The target is a bacterial transferase of the hexapeptide-repeat family. The site is a patch of strands and loops near its C-terminal end, where charged residues lie beside prolines and aromatic side chains.

Target sequence: MKIQNNVSVYQGVTIEDEVFVGPSAVFTNDFRPRAQNPDWTITPTLVRRGASIGANATLVCGIEVGEYAMIAAGSVVTKDVQPYQLVAGNPARPKGWVDEKGEVVSRDVDTPPQRG

The binder is a nanobody (VHH), starting from this sequence: EVQLVESGGGLVQPGGSLRLSCAASGFDIIFFYISWVRQAPGKGLEWIGRIGGHGSPVYNPSLKSLVTISRDNSKNTLYLQMNSLRAEDTATYYCARPSAGFIQDRGGVGGLAYWGQGTTVTVSS

In silico complex, binder last:
């Protein structure tokens, strides 16, 4: 696991082995950020083995980032990311598929690659 | 063509155990979170849990003590192990996969695009 400078990781965030978190990435853990909400329950965020989170990405609480998924820099991720999926934008949308080395192997969002 | 085929259902006595299988074809299961879902007679769909290519499964909290989801990537197959079964677990059990271009919500049936035909489990004396 490698976390770059100025990353905020709050209670309720689990980051598995071999995850890369780029600089200034943000993980939120409060979907109702009001000071007067004493009944709020933390919704866990889970980042699976081998995923890469680009610089300045924001991950909204309660999501799962799949194994070896790649979140492009500056993305705002509001929903779960499939294993090996490349996502980008605000809100993040699928842009293709990557391999375990992080190389883009397909930009055809609708057709996942063969396991190879 | 994308296909999911459930098997292993049948009649089981209360307190018994059963393992269901979901054989996938037309895609590689490592690229998707694949869910198990059940529907009791006359009731709506109830999400059981899901599993990704290499990760631990995520479960419906109300069913977590009853079920274990696993997979065998070499057989492109998922499993649902159920223990301590009760009459209320009588249902048709499905496996289901999201579309490739959809980011799925954790813990729900929304966005599941490909469904098997289901396998029926009956828990009765």
């Amino acid at each position: 696991m490698k976390i770059q400078n100025n990353v905020s990781v709050y209670q309720g965030v689990t980051i598995e082995d071999e995850v890369f978190v780029g600089p200034s990435a943000v993980f939120t853990n409060d979907f109702r950020p009001r000071a007067q909400n004493p009944d709020w329950t933390i919704t866990p965020t889970l980042v699976r083995r081998g995923a890469s989170i680009g610089a300045n990405a924001t991950l909204v609480c309660g999501i799962e980032v799949g194994e070896y998924a790649m979140i492009a820099a500056g993305s705002v991720v509001t929903k779960d990311v499939q294993p090996y999926q490349l996502v980008a934008g605000n809100p993040a949308r699928p842009k293709g598929w990557v391999d375990e080395k992080g190389e883009v192997v397909s930009r055809d969002v609708d057709t996942p690659p063969q396991r190879g | 063509e994308v296909q999911l085929v459930e098997s292993g259902g049948g009649l089981v006595q209360p307190g018994g155990s059963l393992r269901l299988s979901c054989a996938a074809s037309g895609f590689d299961i490592i690229f998707f979170y694949i869910s198990w879902v059940r529907q009791a007679p006359g009731k709506g769909l109830e999400w059981i849990g899901r599993i990704g290519g290499h990760g631990s499964p995520v479960y419906n909290p109300s069913l977590k003590s009853l079920v274990t989801i696993s997979r065998d990537n070499s057989k492109n197959t998922l499993y649902l192990q159920m223990n301590s079964l009760r009459a209320e677990d009588t249902a048709t059990y499905y496996c289901a996969r999201p579309s490739a271009g959809f980011i799925q919500d954790r813990g729900g049936v929304g966005g599941l695009a490909y469904w098997g035909q289901g396998t029926t489990v009956t828990v009765s004396s």

Both the structures and the effects of mutations are computed, not measured, so real binding may differ. Numbering is sequential along each chain and follows no antibody scheme. All mutations are in the binder, and each mutant is built on and compared with the reference, the best design up to that point.

## Mutant 1: p.Phe31Tyr + p.Ile103Met

Phe31 in CDR1 lies against the target's Tyr84, Trp97, Pro112, Pro113 and Arg115, while Ile103 in CDR3 meets target Lys79, Asp80 and Pro94. Predicted affinity rises sharply, and this mutant becomes the reference.

Tyr31 keeps the old ring's partners except Arg115. Met103 trades Asp80 for target Val87 and Arg93, perhaps because its flexible chain reaches further across the strands. Neither mutation can be credited alone.

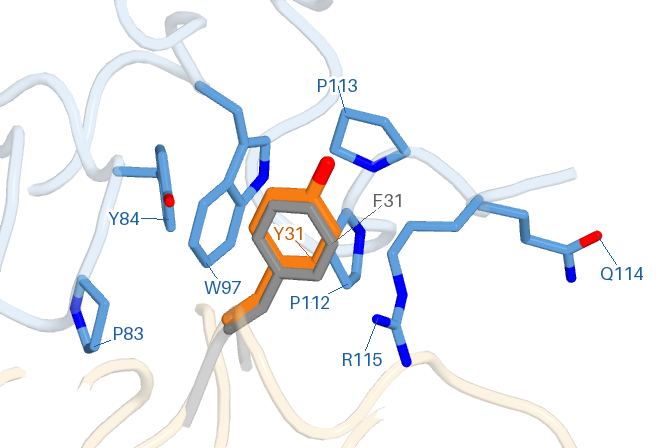
Position 31 in p.Phe31Tyr, with the old side chain gray, the new one orange and target residues, including Tyr84, Trp97 and Pro112, blue. In every panel, a dashed line is a polar contact in that particular model; a bond that most other predictions lack is treated as absent in the text.

## Mutant 2: p.Phe32Leu

The neighboring CDR1 residue, Phe32, touches target Gln82, Trp97 and Pro112. Leucine is expected to enhance affinity and is carried forward. It gives up Trp97, while binder Ala100 gains contact with Pro112. A smaller hydrophobic group may let CDR3 settle closer.

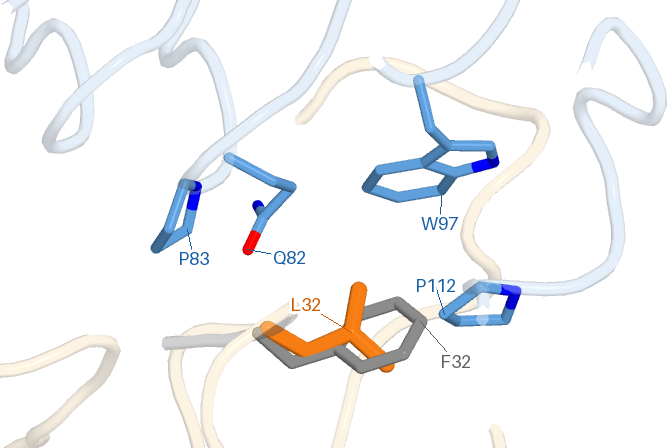
Mutation p.Phe32Leu beside target Gln82, Trp97 and Pro112.

## Mutant 3: p.Tyr31Leu

Tyr31 sits among target Tyr84, Trp97, Pro112 and Pro113. Predicted affinity falls steeply, so tyrosine stays. This mutant cannot be placed reliably on the target, leaving its contacts unknown. Plausibly, the surrounding rings need a flat aromatic partner.

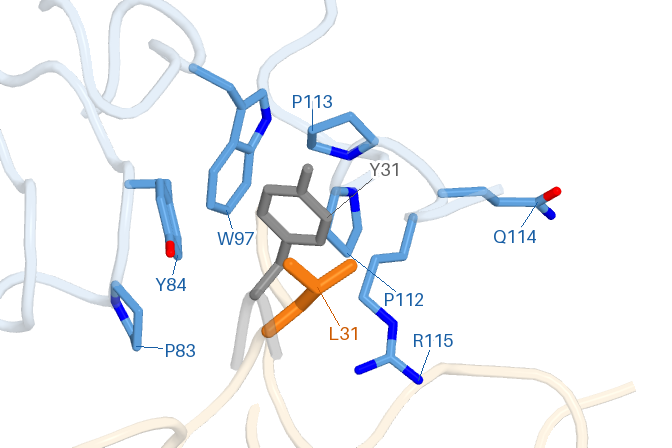
Mutation p.Tyr31Leu with target Tyr84, Trp97, Pro112 and Pro113.

## Mutant 4: p.Tyr31Phe + p.Pro57Ala

Tyr31 occupies that same cluster of rings, whereas Pro57 in CDR2 only grazes target Arg48. The mutant is expected to be a weaker binder and is set aside.

Phe31 adds contact with target Gln114 and Arg115, and Ala57 remains peripheral. Binder Ser56 loses its hydrogen bonding to Arg48, and binder His54 its side-chain bond to target Glu67. Those losses may matter, but the mutations' effects cannot be separated.

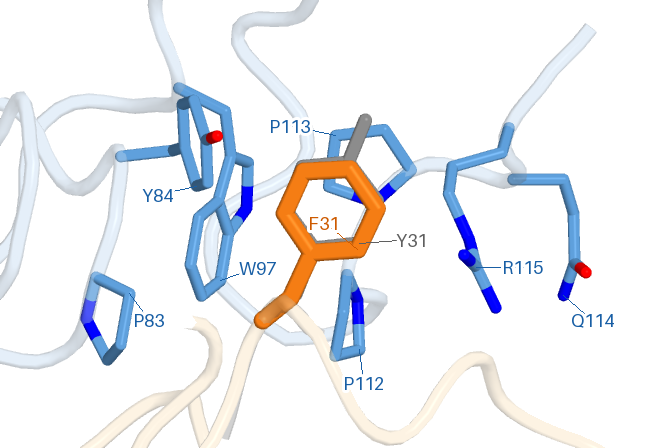
Mutation p.Tyr31Phe near target Tyr84, Trp97, Gln114 and Arg115.

## Mutant 5: p.Ala100Gly

Ala100 in CDR3 nestles against target Trp97, Asp110 and Pro112, its backbone hydrogen-bonded to Gln85. Predicted affinity decreases greatly, and alanine is retained. Glycine keeps that bond and adds a backbone bond with Asp110, but the packing disappears. The methyl group probably fills a small hollow.

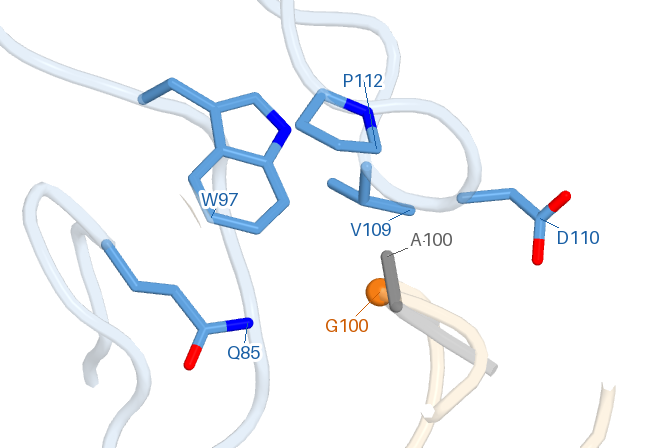
Mutation p.Ala100Gly among target Gln85, Trp97, Asp110 and Pro112.

## Mutant 6: p.Gln104Gly

Gln104 in CDR3 pairs backbone to backbone with target Asp80. Glycine is expected to reduce affinity substantially and is not kept. The pairing survives, but binder Leu32 leaves target Pro112, and binder His54 loses its side-chain bond to target Glu67. Glycine may make the loop too flexible.

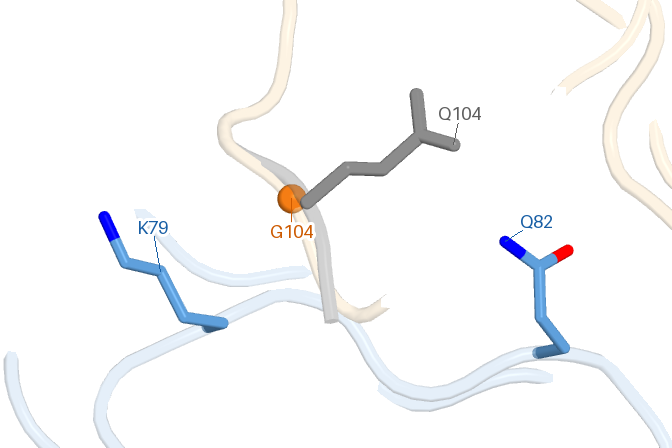
Mutation p.Gln104Gly next to target Lys79 and Gln82.

## Mutant 7: p.Tyr33Phe

Tyr33 in CDR1 covers target Glu64, Gly66, Gln82 and Pro83, hydrogen-bonding to Glu64 through its hydroxyl and to Gln82 through its backbone. Predicted affinity increases, making this the new reference.

Phe33 preserves everything but the hydroxyl bond. Binder Gln104 now bonds to target Gln82, and binder Arg106 touches target Ile63. The hydroxyl may not have repaid the cost of shedding its bound water.

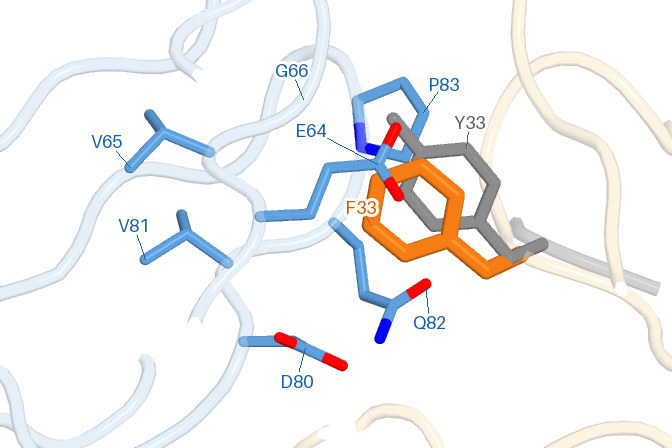
Mutation p.Tyr33Phe with target Glu64, Gly66, Gln82 and Pro83.

## Mutant 8: p.Gln104Tyr

Gln104 holds target Gln82 by its side chain and Asp80 by its backbone. Predicted affinity is essentially unchanged, and the reference stands. Tyrosine keeps only the backbone bond. Taken with the glycine result, this suggests that backbone shape matters more here than the amide.

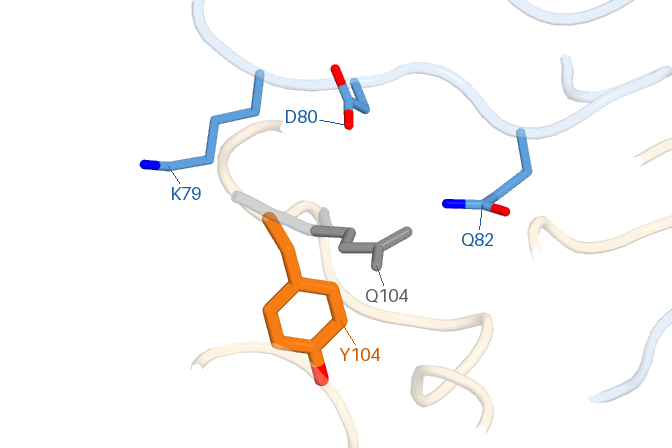
Mutation p.Gln104Tyr beside target Lys79, Asp80 and Gln82.

## Mutant 9: p.Ile30Gln + p.Met103Trp

Ile30 in CDR1 leans on target Arg115, and Met103 rests on target Lys79, Val87, Arg93 and Pro94. This is expected to be a much weaker binder, and both mutations are dropped.

Gln30 hydrogen-bonds to Arg115, while binder Asp28 and Asn73 lose hydrogen bonds to it. Trp103 spreads further, onto target Val77, Asp80, Val81 and Ala92. Crowding by the indole or disturbance around Arg115 could be responsible; broader contact need not mean better fit.

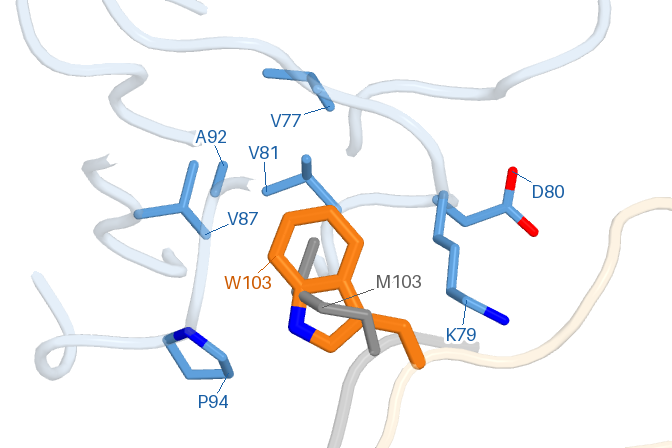
Mutation p.Met103Trp among target Val77, Lys79, Val87 and Pro94.

## Mutant 10: p.Asp105Asn

Asp105 in CDR3 forms a salt bridge with target Lys79. Predicted affinity holds about level, so aspartate stays. Asparagine merely brushes target Thr78, Lys79 and Asp80. The bridge apparently adds little, as is common where water competes for the charges.

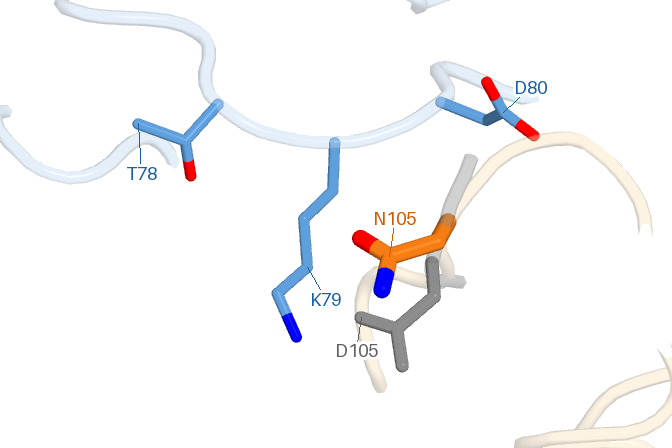
Mutation p.Asp105Asn near target Thr78, Lys79 and Asp80.

## Mutant 11: p.Phe33Lys

Phe33 lies across target Glu64, Gly66, Gln82 and Pro83. With lysine, predicted affinity falls sharply, and the ring is retained. Lys33 makes salt bridges with target Glu64 and Asp80 but leaves Gly66. Binder Arg50 already pairs with those acids, so another positive charge probably compensates poorly for lost ring packing.

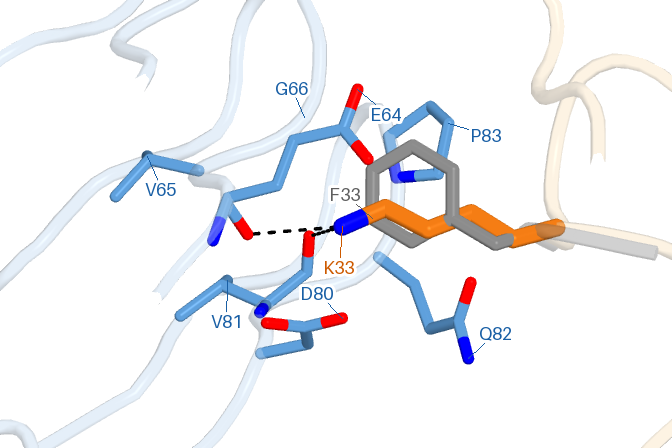
Mutation p.Phe33Lys with target Glu64, Asp80 and Gln82.

## Mutant 12: p.Phe33Pro

Besides its ring contacts, Phe33 makes a backbone hydrogen bond to target Gln82. Proline is expected to reduce affinity greatly and is discarded. It touches only target Gln82 and Pro83, without that bond. Its short reach and missing backbone NH are likely causes.

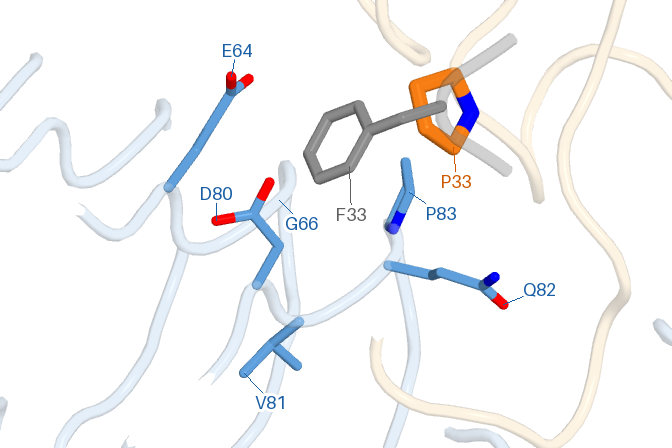
Mutation p.Phe33Pro beside target Glu64, Gln82 and Pro83.

## Mutant 13: p.Leu32Gly

Leu32 contacts target Gln82 and Pro112. Predicted affinity decreases steeply, leaving the reference in place. Glycine exchanges these contacts for a backbone bond with target Pro83, and neighboring contacts shift, with binder Phe33 losing target Gly66. A hydrophobic side chain here seems to position CDR1.

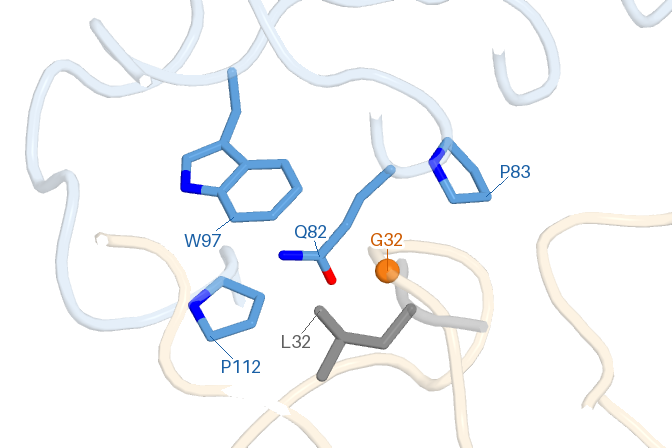
Mutation p.Leu32Gly near target Gln82, Pro83 and Pro112.

## Mutant 14: p.Ala100Gly

This mutation recurs with Phe33 now in the binder, where Ala100 still meets target Trp97, Asp110 and Pro112. Predicted affinity falls, and alanine remains. Glycine again offers only backbone bonds to target Gln85 and Asp110, supporting a packing role for the methyl group.

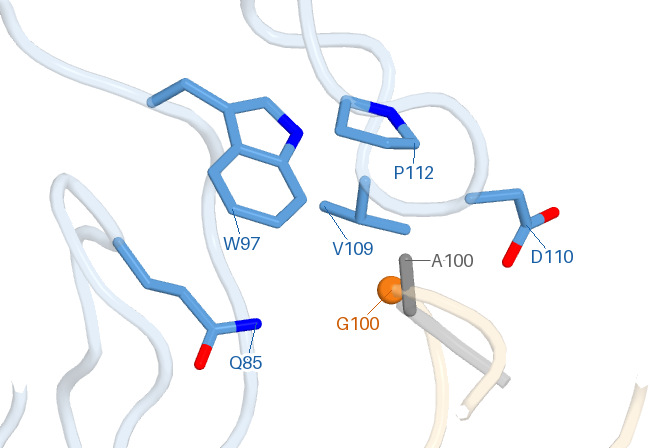
Mutation p.Ala100Gly with target Gln85, Trp97 and Asp110.

## Mutant 15: p.Arg106Gln

Arg106 in CDR3 touches the target's Phe31, Gly62 and Ile63 and hydrogen-bonds to its Cys61 backbone. Little change in affinity is predicted, and arginine stays. Glutamine keeps contact with Gly62 and Ile63 and bonds to target Ile63 and Asp80, suggesting that the charge is dispensable.

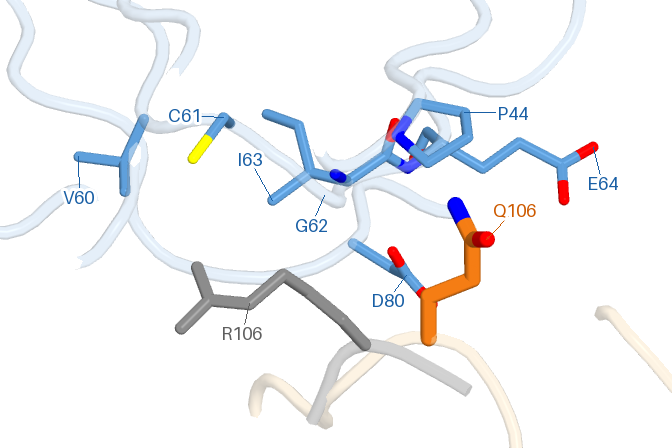
Mutation p.Arg106Gln among target Cys61, Gly62, Ile63 and Asp80.

## Mutant 16: p.Tyr31Val

Tyr31 spans target Tyr84, Trp97, Pro112 and Pro113. The valine mutant is expected to be a far weaker binder and is not adopted. Val31 reaches only Pro112, presumably because it is too short to replace a ring.

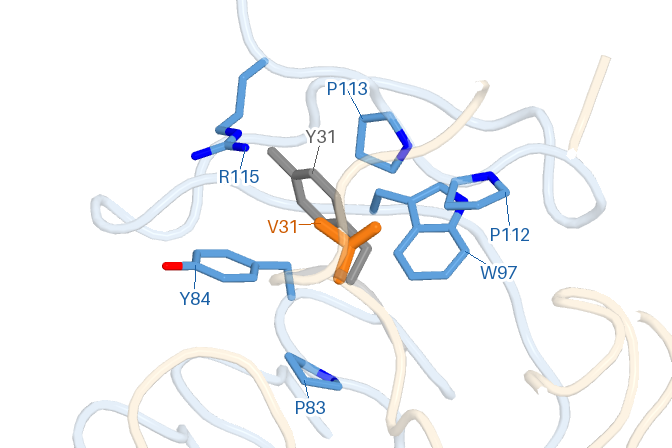
Mutation p.Tyr31Val beside target Tyr84, Trp97 and Pro112.

## What the predictions favor

The best design overall is mutant 7, carrying p.Phe31Tyr + p.Phe32Leu + p.Tyr33Phe + p.Ile103Met. Its interface is modelled with confidence, and it is expected to be a much stronger binder than the starting design.

Final sequence: EVQLVESGGGLVQPGGSLRLSCAASGFDIIYLFISWVRQAPGKGLEWIGRIGGHGSPVYNPSLKSLVTISRDNSKNTLYLQMNSLRAEDTATYYCARPSAGFMQDRGGVGGLAYWGQGTTVTVSS

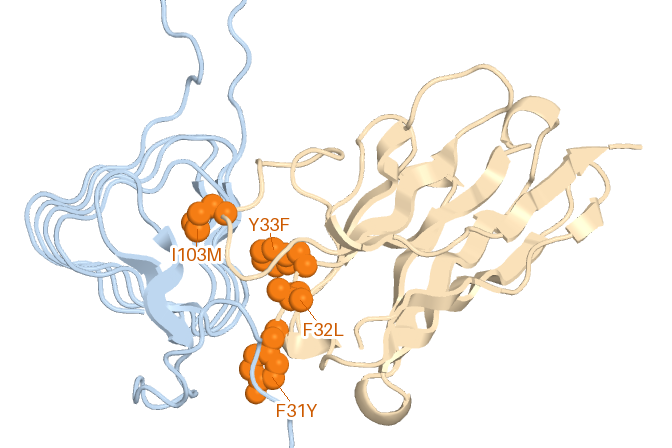
The final complex, with the target pale blue, the binder pale orange and side chains that differ from the start as orange spheres.

The predictions favor well-fitted hydrophobic packing from CDR1 and CDR3. In CDR1, that means tyrosine at 31 against the target's aromatic and proline rings, leucine at 32, and phenylalanine at 33 with its backbone bond to target Gln82. In CDR3, they favor alanine at 100 beside target Trp97, and glutamine or tyrosine at 104, paired with the target's Asp80 backbone. Methionine appears to suit 103, although that position never changes alone.

The charges at binder positions 105 and 106 each look optional. The changes to avoid are glycine at 32, 100 or 104, leucine or valine at 31, lysine or proline at 33, and glutamine at 30 combined with tryptophan at 103. On this surface, new hydrogen bonds and salt bridges are not predicted to make up for lost packing at the central positions.